Client: The target is an HTH hxlR-type domain-containing protein from Bacillales: MIGGKWSLLILCHLRKRTVRFCEFPKLIPGLTQKILTKHLRELENHGLVHRTVFPEIPPKVEYSLTDHGKSLGPVLDCLEQWGKDHLNRARSLNRCADNSAD

The starting minibinder is: PTPREVIRRILSLVRRARRSSGAAARRLHRAIERELETLLRLMPGDDNVSGLWDYFGIALADAVDKGDAAARDRAFDNLEAYSERMLA

The two are predicted to dock like this:
Amino acid sequence: MIGGKWSLLILCHLRKRTVRFCEFPKLIPGLTQKILTKHLRELENHGLVHRTVFPEIPPKVEYSLTDHGKSLGPVLDCLEQWGKDHLNRARSLNRCADNSAD
Amino acid sequence: PTPREVIRRILSLVRRARRSSGAAARRLHRAIERELETLLRLMPGDDNVSGLWDYFGIALADAVDKGDAAARDRAFDNLEAYSERMLA
């Protein structure tokens, strides 16, 4: 199953382009290499991401969406929009300058 | 520990793991993983160490799940070559 915010964030970046393993911690602050490996492995096992290994020493490893992973695009769009709508409602409730107490 | 000390330990573990099988090999594989985690912590953001970490974990999983011993051997070759280069 796709679990947690890390998997969703990884998939969102892979929708945009192929990403090297070492790039993810820069793209997703707070993501450690150990956590990243766990989630990428899970996503690969679910058939959502594809791993490409380039032969050098040490090898370069790149990740991209499979066709199945790409089919999640509309689902990810819906989740992202729902999250934005939720955040906007939370911000409205928290703004002290509005006529409501937060 | 220093990065050089960790790399020396990794090289030793890889050489031993090549000669091992069964439970002994699995223990050595876990030890290599732990040393790579330490190296990642000591050298945060290093592209080469990140690549080794990712490749090693995947190659071991393939060796177990798919019976791909060649993937394991390639991972050991990469770790050994990197380690020897860094210790030279």

Consultant: Every structure and binding outcome here is computed, and none is measured.

Client: The first round is L40E, where the binder's leucine rests against target Q33. Keep or toss, binding-wise?

Consultant: Keep; predicted binding improves greatly, and this becomes the template. The glutamate still lies against Q33 and hydrogen-bonds to both its backbone and side chain, which leucine's hydrocarbon cannot do. That probably drives the gain, though binder E33 also picks up a salt bridge to target K34.

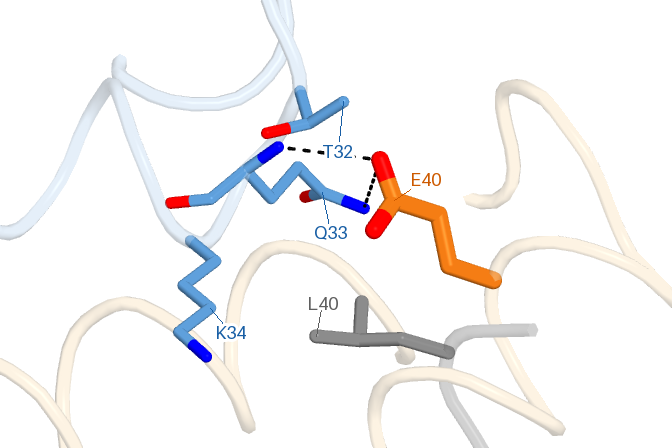
L40E beside target T32, Q33 and K34, with the old side chain gray, the new one orange and target residues blue. The close-ups each come from a single predicted structure, whose polar contacts are dashed; the description keeps to bonds found in a majority of the models.

Client: Is E40T, replacing the glutamate bonded to target Q33, likely to strengthen binding?

Consultant: No, it probably weakens it. Threonine only grazes Q33, and binder E37 loses its salt bridge to target K34. Threonine is polar, but seems too short to make the same hydrogen bonds.

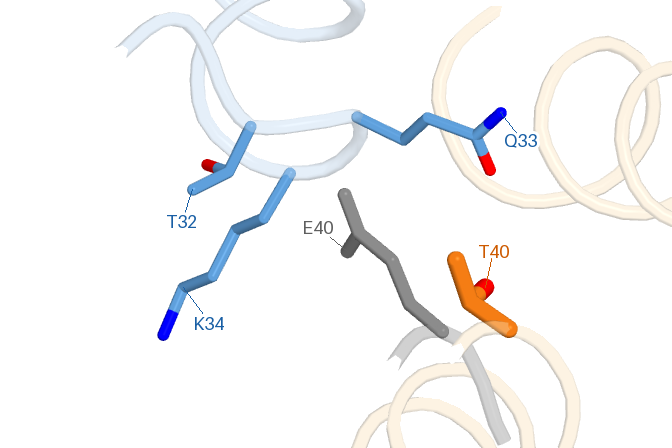
E40T with target T32, Q33 and K34.

Client: Binder W53 lies against target F21, Q33, K34 and T37. Would W53Q make the binder better?

Consultant: Probably not; it looks far worse. The prediction yields no reliable placement of the binder, so there are no new contacts to describe. Presumably glutamine cannot replace a broad ring that covers four target residues at once.

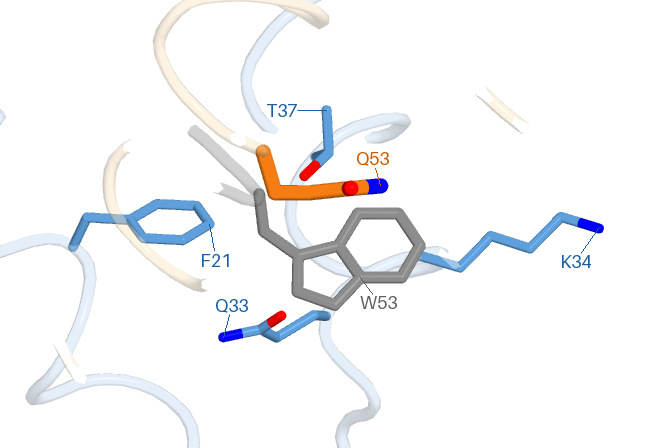
W53Q with target F21, Q33, K34 and T37.

Client: Would you expect E40S, at the glutamate that hydrogen-bonds to target Q33, to loosen the binder's hold?

Consultant: Yes, the predicted hold loosens sharply. Serine hardly reaches Q33. The salt bridge from binder E37 to target K34 goes, as does the backbone hydrogen bond from binder A61 to target R41. Like threonine, serine appears to lack the length needed here.

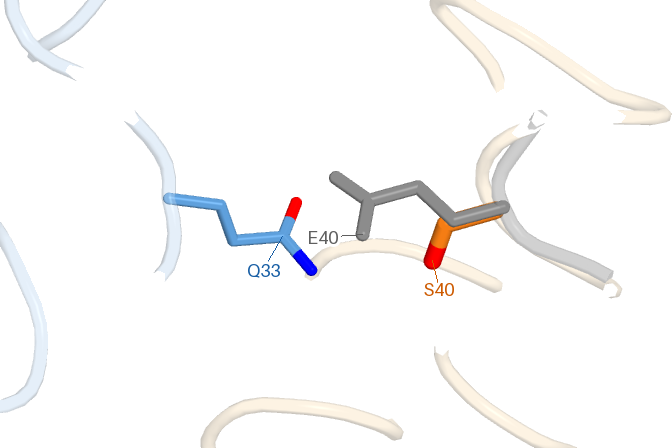
E40S near target Q33, with the old binder superimposed on the new pose.

Client: In the binder's third helix, D54 touches target F21 and V61, forms a salt bridge with R51 and hydrogen-bonds to Y63. What's the binding outcome of D54Y?

Consultant: A large predicted improvement, so the template now carries L40E and D54Y. Tyrosine keeps the F21 and V61 contacts, and both leans on R51 and hydrogen-bonds to it. Binder I58 gains contact with target R41 and R51, and binder D62 now pairs with R51. The ring likely suits this partly nonpolar patch better than a small charged group does.

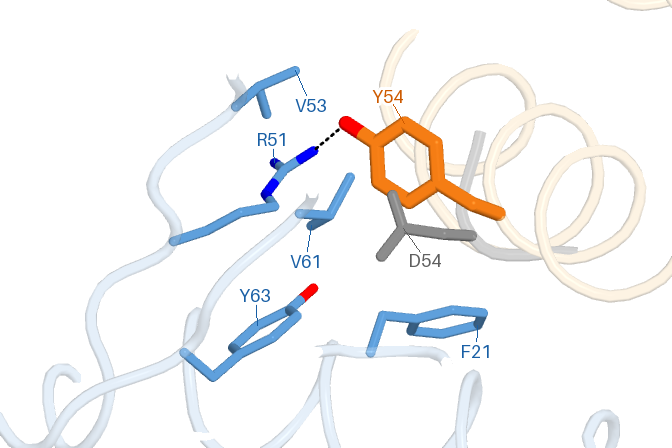
D54Y among target F21, R51, V53, V61 and Y63.

Client: Binder G57 just brushes target T37 and R41. G57Q: keep or toss?

Consultant: Toss; modelled binding worsens greatly. Glutamine settles against T37 and binder Y54 gains target V53, so the contacts alone don't explain the drop. One possibility is that glycine lets the helix approach closely, leaving little room for a long polar side chain.

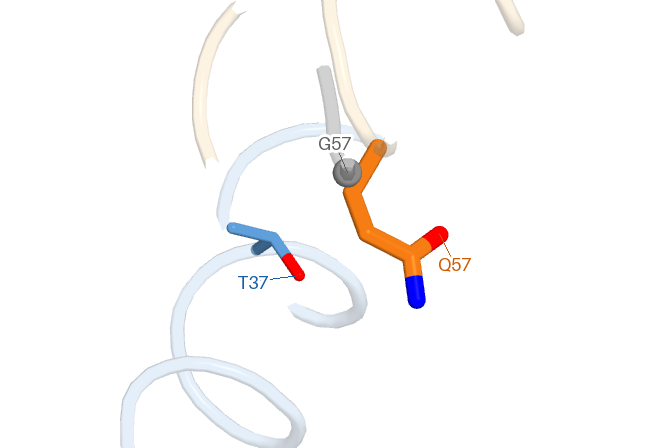
G57Q next to target T37.

Client: Binder Y54 contacts target F21, R51 and V61, with a hydrogen bond to R51. Is Y54E likely to strengthen binding?

Consultant: No, it probably weakens it a great deal. Glutamate touches F21 and V61, forms a salt bridge with R51 and hydrogen-bonds to target Y63, just as aspartate does. Both acids fall well short of tyrosine, suggesting that charge pairing here cannot make up for the ring's surface.

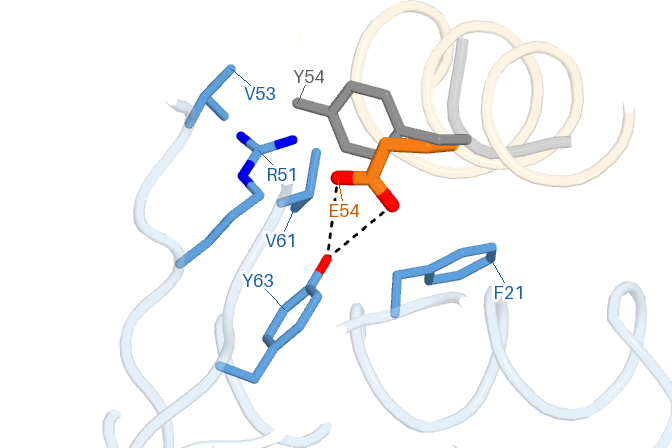
Y54E among target F21, R51, V53, V61 and Y63.

Client: Binder D62 forms salt bridges with target R41 and R51, close to the target's negative E44. Would D62E make the binder better?

Consultant: Probably not; it looks unchanged, and the template keeps D62. Glutamate holds on to R51, loses R41 and remains near E44. The second salt bridge may add little, perhaps because binder D65 is also placed to pair with R41.

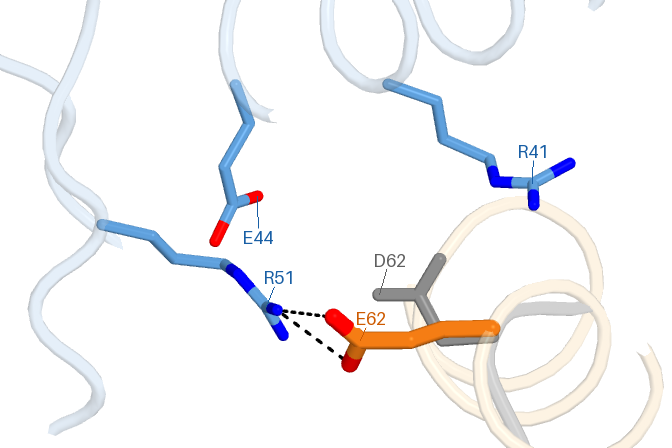
D62E with target R41, E44 and R51.

Client: Binder I58 nestles against target T37, R41 and R51. Would you expect I58M to loosen the hold?

Consultant: Yes, it loosens in the prediction. Methionine keeps those neighbors and adds the target's F21 and L40, so lost contact isn't the explanation. Its flexible chain may cost more to fix in place than compact, branched isoleucine.

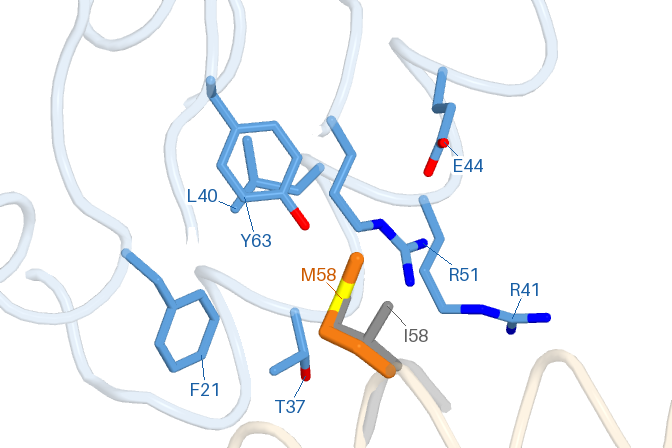
I58M amid target F21, T37, L40, R41, E44, R51 and Y63.

Client: G45, in a binder loop, skims target K26. What's the binding outcome of G45D?

Consultant: No meaningful shift is predicted, so glycine stays. Aspartate touches K26 without forming a salt bridge, while binder Y54 stops leaning on target R51. Merely putting an acid beside a lysine seems to earn little here.

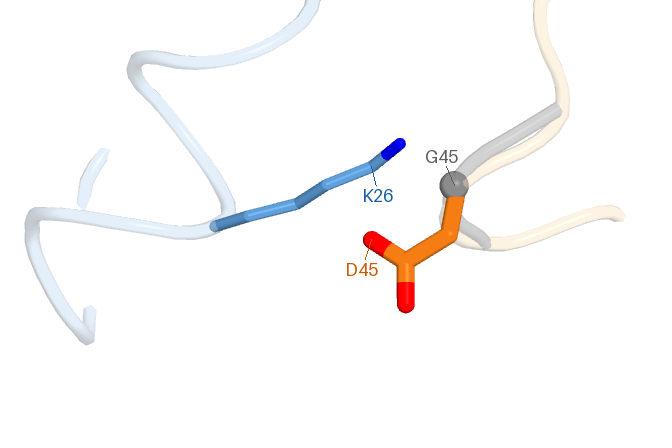
G45D beside target K26.

Client: Y54H changes the ring that sits on target F21, R51 and V61 and hydrogen-bonds to R51. Keep or toss?

Consultant: Toss; computed binding worsens. Histidine touches the same three residues but lacks the hydrogen bond. The smaller ring seems to do only part of tyrosine's job, though it costs less than glutamate does.

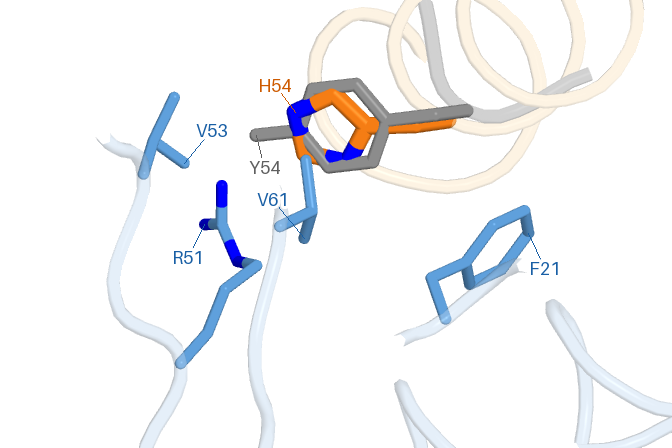
Y54H with target F21, R51, V53 and V61.

Client: In this template, binder W53 covers target F21, Q33 and K34. Is W53H likely to strengthen binding?

Consultant: No, it probably weakens it. Histidine retains F21 and Q33 but lets go of K34. Alongside the steeper drop with glutamine, this suggests that a ring helps and that tryptophan's full breadth helps more.

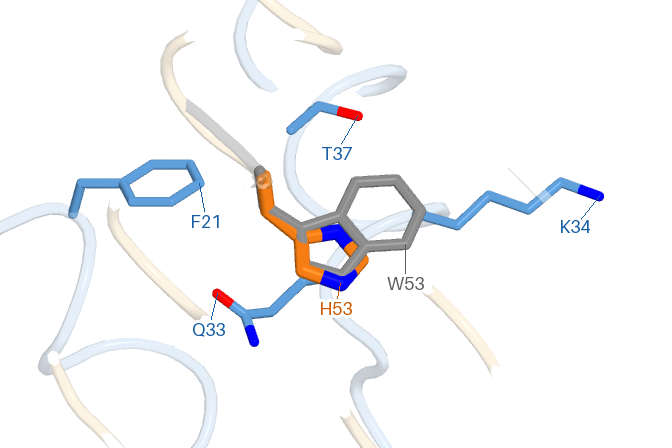
W53H with target F21, Q33, K34 and T37.

Client: Would Y54V make the binder better, with valine replacing the tyrosine on target F21, R51 and V61?

Consultant: Probably not; it looks much worse. Valine reaches only F21 and V61, and binder I58 also loses its contact with R51. Being nonpolar is apparently not enough when the side chain is this short.

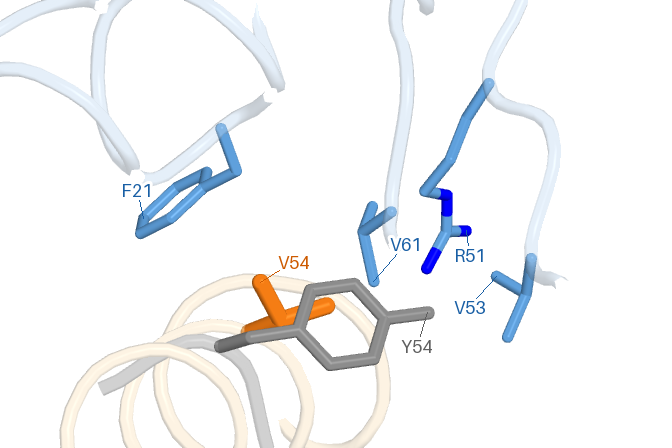
Y54V with target F21, R51, V53 and V61.

Client: Would you expect I58Q, at the isoleucine touching target T37, R41 and R51, to loosen the hold?

Consultant: Yes, the modelled hold is far looser. Glutamine stays against T37 and R41 and hydrogen-bonds to the target's T37 backbone and Y63, but loses R51. Those bonds probably fail to repay the cost of stripping water from an amide in a spot that suits hydrocarbon.

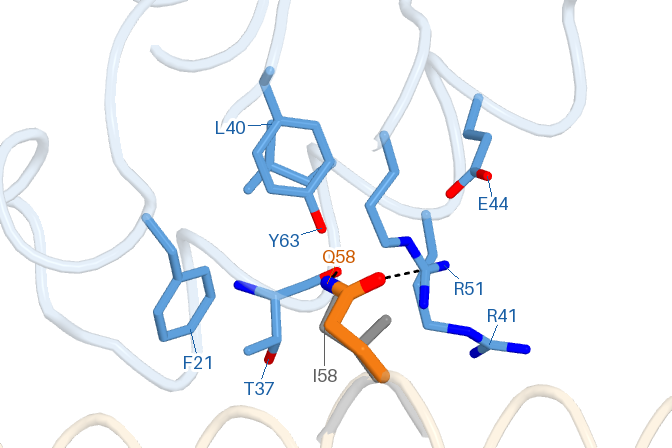
I58Q amid target F21, T37, L40, R41, E44, R51 and Y63.

Client: Y82, in the binder's fourth helix, lies along the target loop at I57, P58 and P59. What's the binding outcome of Y82L?

Consultant: A predicted improvement, and the mutation joins the template. Leucine touches only I57 and P58, but binder Y54 now reaches P59, and binder Y55 and R85 hydrogen-bond to the backbone of target E56 and I57, respectively. The smaller side chain may let that loop settle more snugly against the binder.

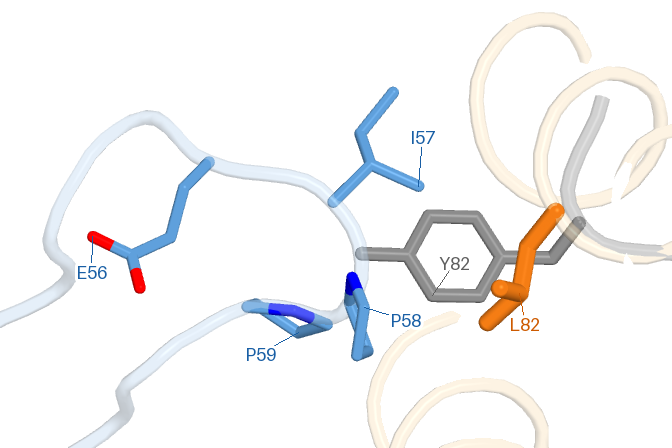
Y82L along target E56, I57, P58 and P59.

Client: Binder Y55 has that bond to target E56 and also rests on target P59. Y55E: keep or toss?

Consultant: Either. Predicted binding is essentially unaffected, and the template retains Y55. Glutamate drops the hydrogen bond and scarcely meets P59, while binder I58 gains the target's F21 and L40. The tyrosine's contacts may be dispensable, or the changes may cancel.

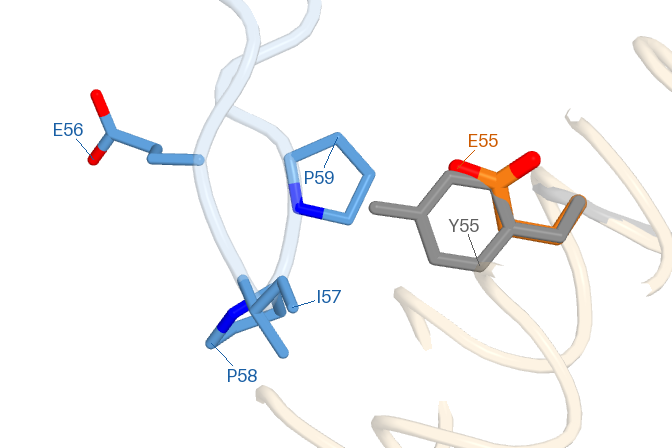
Y55E along target E56, I57, P58 and P59.

Client: Binder G51 makes only glancing contact with target P58 and P59. Is G51W likely to strengthen binding?

Consultant: No, it probably weakens it. Tryptophan presses on target P59 and V61, but binder S50, W53 and Y54 lose their packing against target C22, F21 and R51, respectively. The added bulk likely nudges the third helix out of its seat.

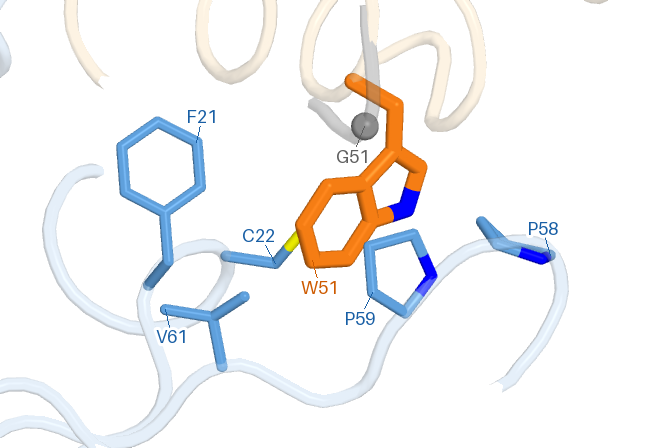
G51W with target F21, C22, P58, P59 and V61.

Client: Binder Y54 now touches target F21, R51, P59 and V61, still hydrogen-bonding to R51. Would Y54M make the binder better?

Consultant: Probably not; it looks worse. Methionine keeps only F21 and V61, and binder Y55 and L82 each lose a contact with the target loop. It offers nonpolar length, but probably cannot span this patch without a flat ring and a polar tip.

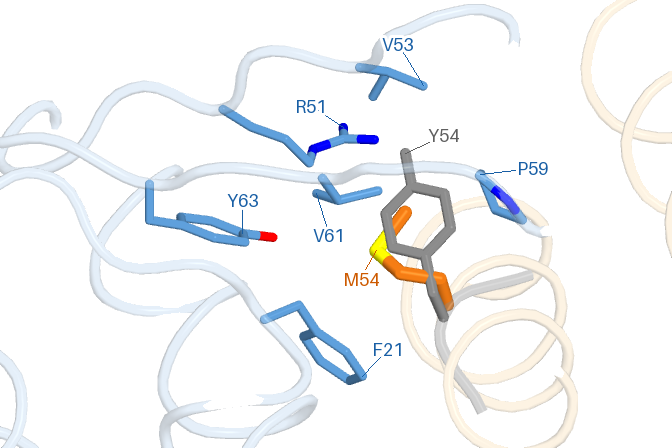
Y54M among target F21, R51, V53, P59, V61 and Y63.

Client: Would you expect I58V, shortening the isoleucine against target T37, R41 and R51, to loosen the hold?

Consultant: No, the predicted hold is about the same, and I58 stays. Valine touches all three residues. It shares isoleucine's compact, branched, nonpolar shape, which may be why it is tolerated where methionine and glutamine are not.

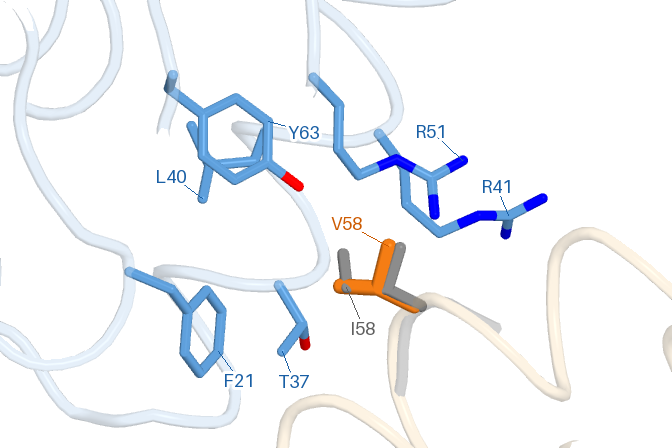
I58V amid target F21, T37, L40, R41, R51 and Y63.

Client: Which design comes out best across the rounds?

Consultant: The template with L40E, D54Y and Y82L. It is predicted to bind far better than the start, with a confidently modelled interface. Its sequence is: PTPREVIRRILSLVRRARRSSGAAARRLHRAIERELETLERLMPGDDNVSGLWYYFGIALADAVDKGDAAARDRAFDNLEALSERMLA

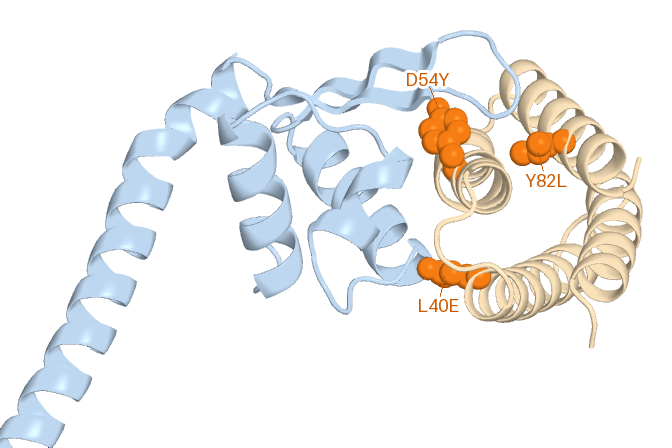
The final complex, with the target pale blue, the binder pale orange and the side chains from L40E, D54Y and Y82L as orange spheres.

Client: What does this target want from a binder?

Consultant: The predictions favor an interface centered on the binder's third helix. They prefer tryptophan at 53 to cover target F21, Q33 and K34, and tyrosine at 54 to span target F21, P59 and V61 while hydrogen-bonding to R51. Position 58 does best with isoleucine or valine against target T37, R41 and R51.

On the flanks, they favor glutamate at binder position 40, long enough to hydrogen-bond to target Q33, and leucine over tyrosine at 82, beside the target loop. Binder acids also meet the target's positive charges, E33 and E37 at K34, and D62 and D65 around R41, though no round removes those charges to show their worth. Binder positions 45, 55 and 62 each tolerate the one substitution tried.

The predictions argue against short side chains at binder position 40, smaller ones at 53, and methionine or glutamine at 58. At 54, acids and valine fare worst, and histidine and methionine also fall short. Binder glycines 51 and 57 look best left small, since the larger replacements add contacts yet lower predicted binding.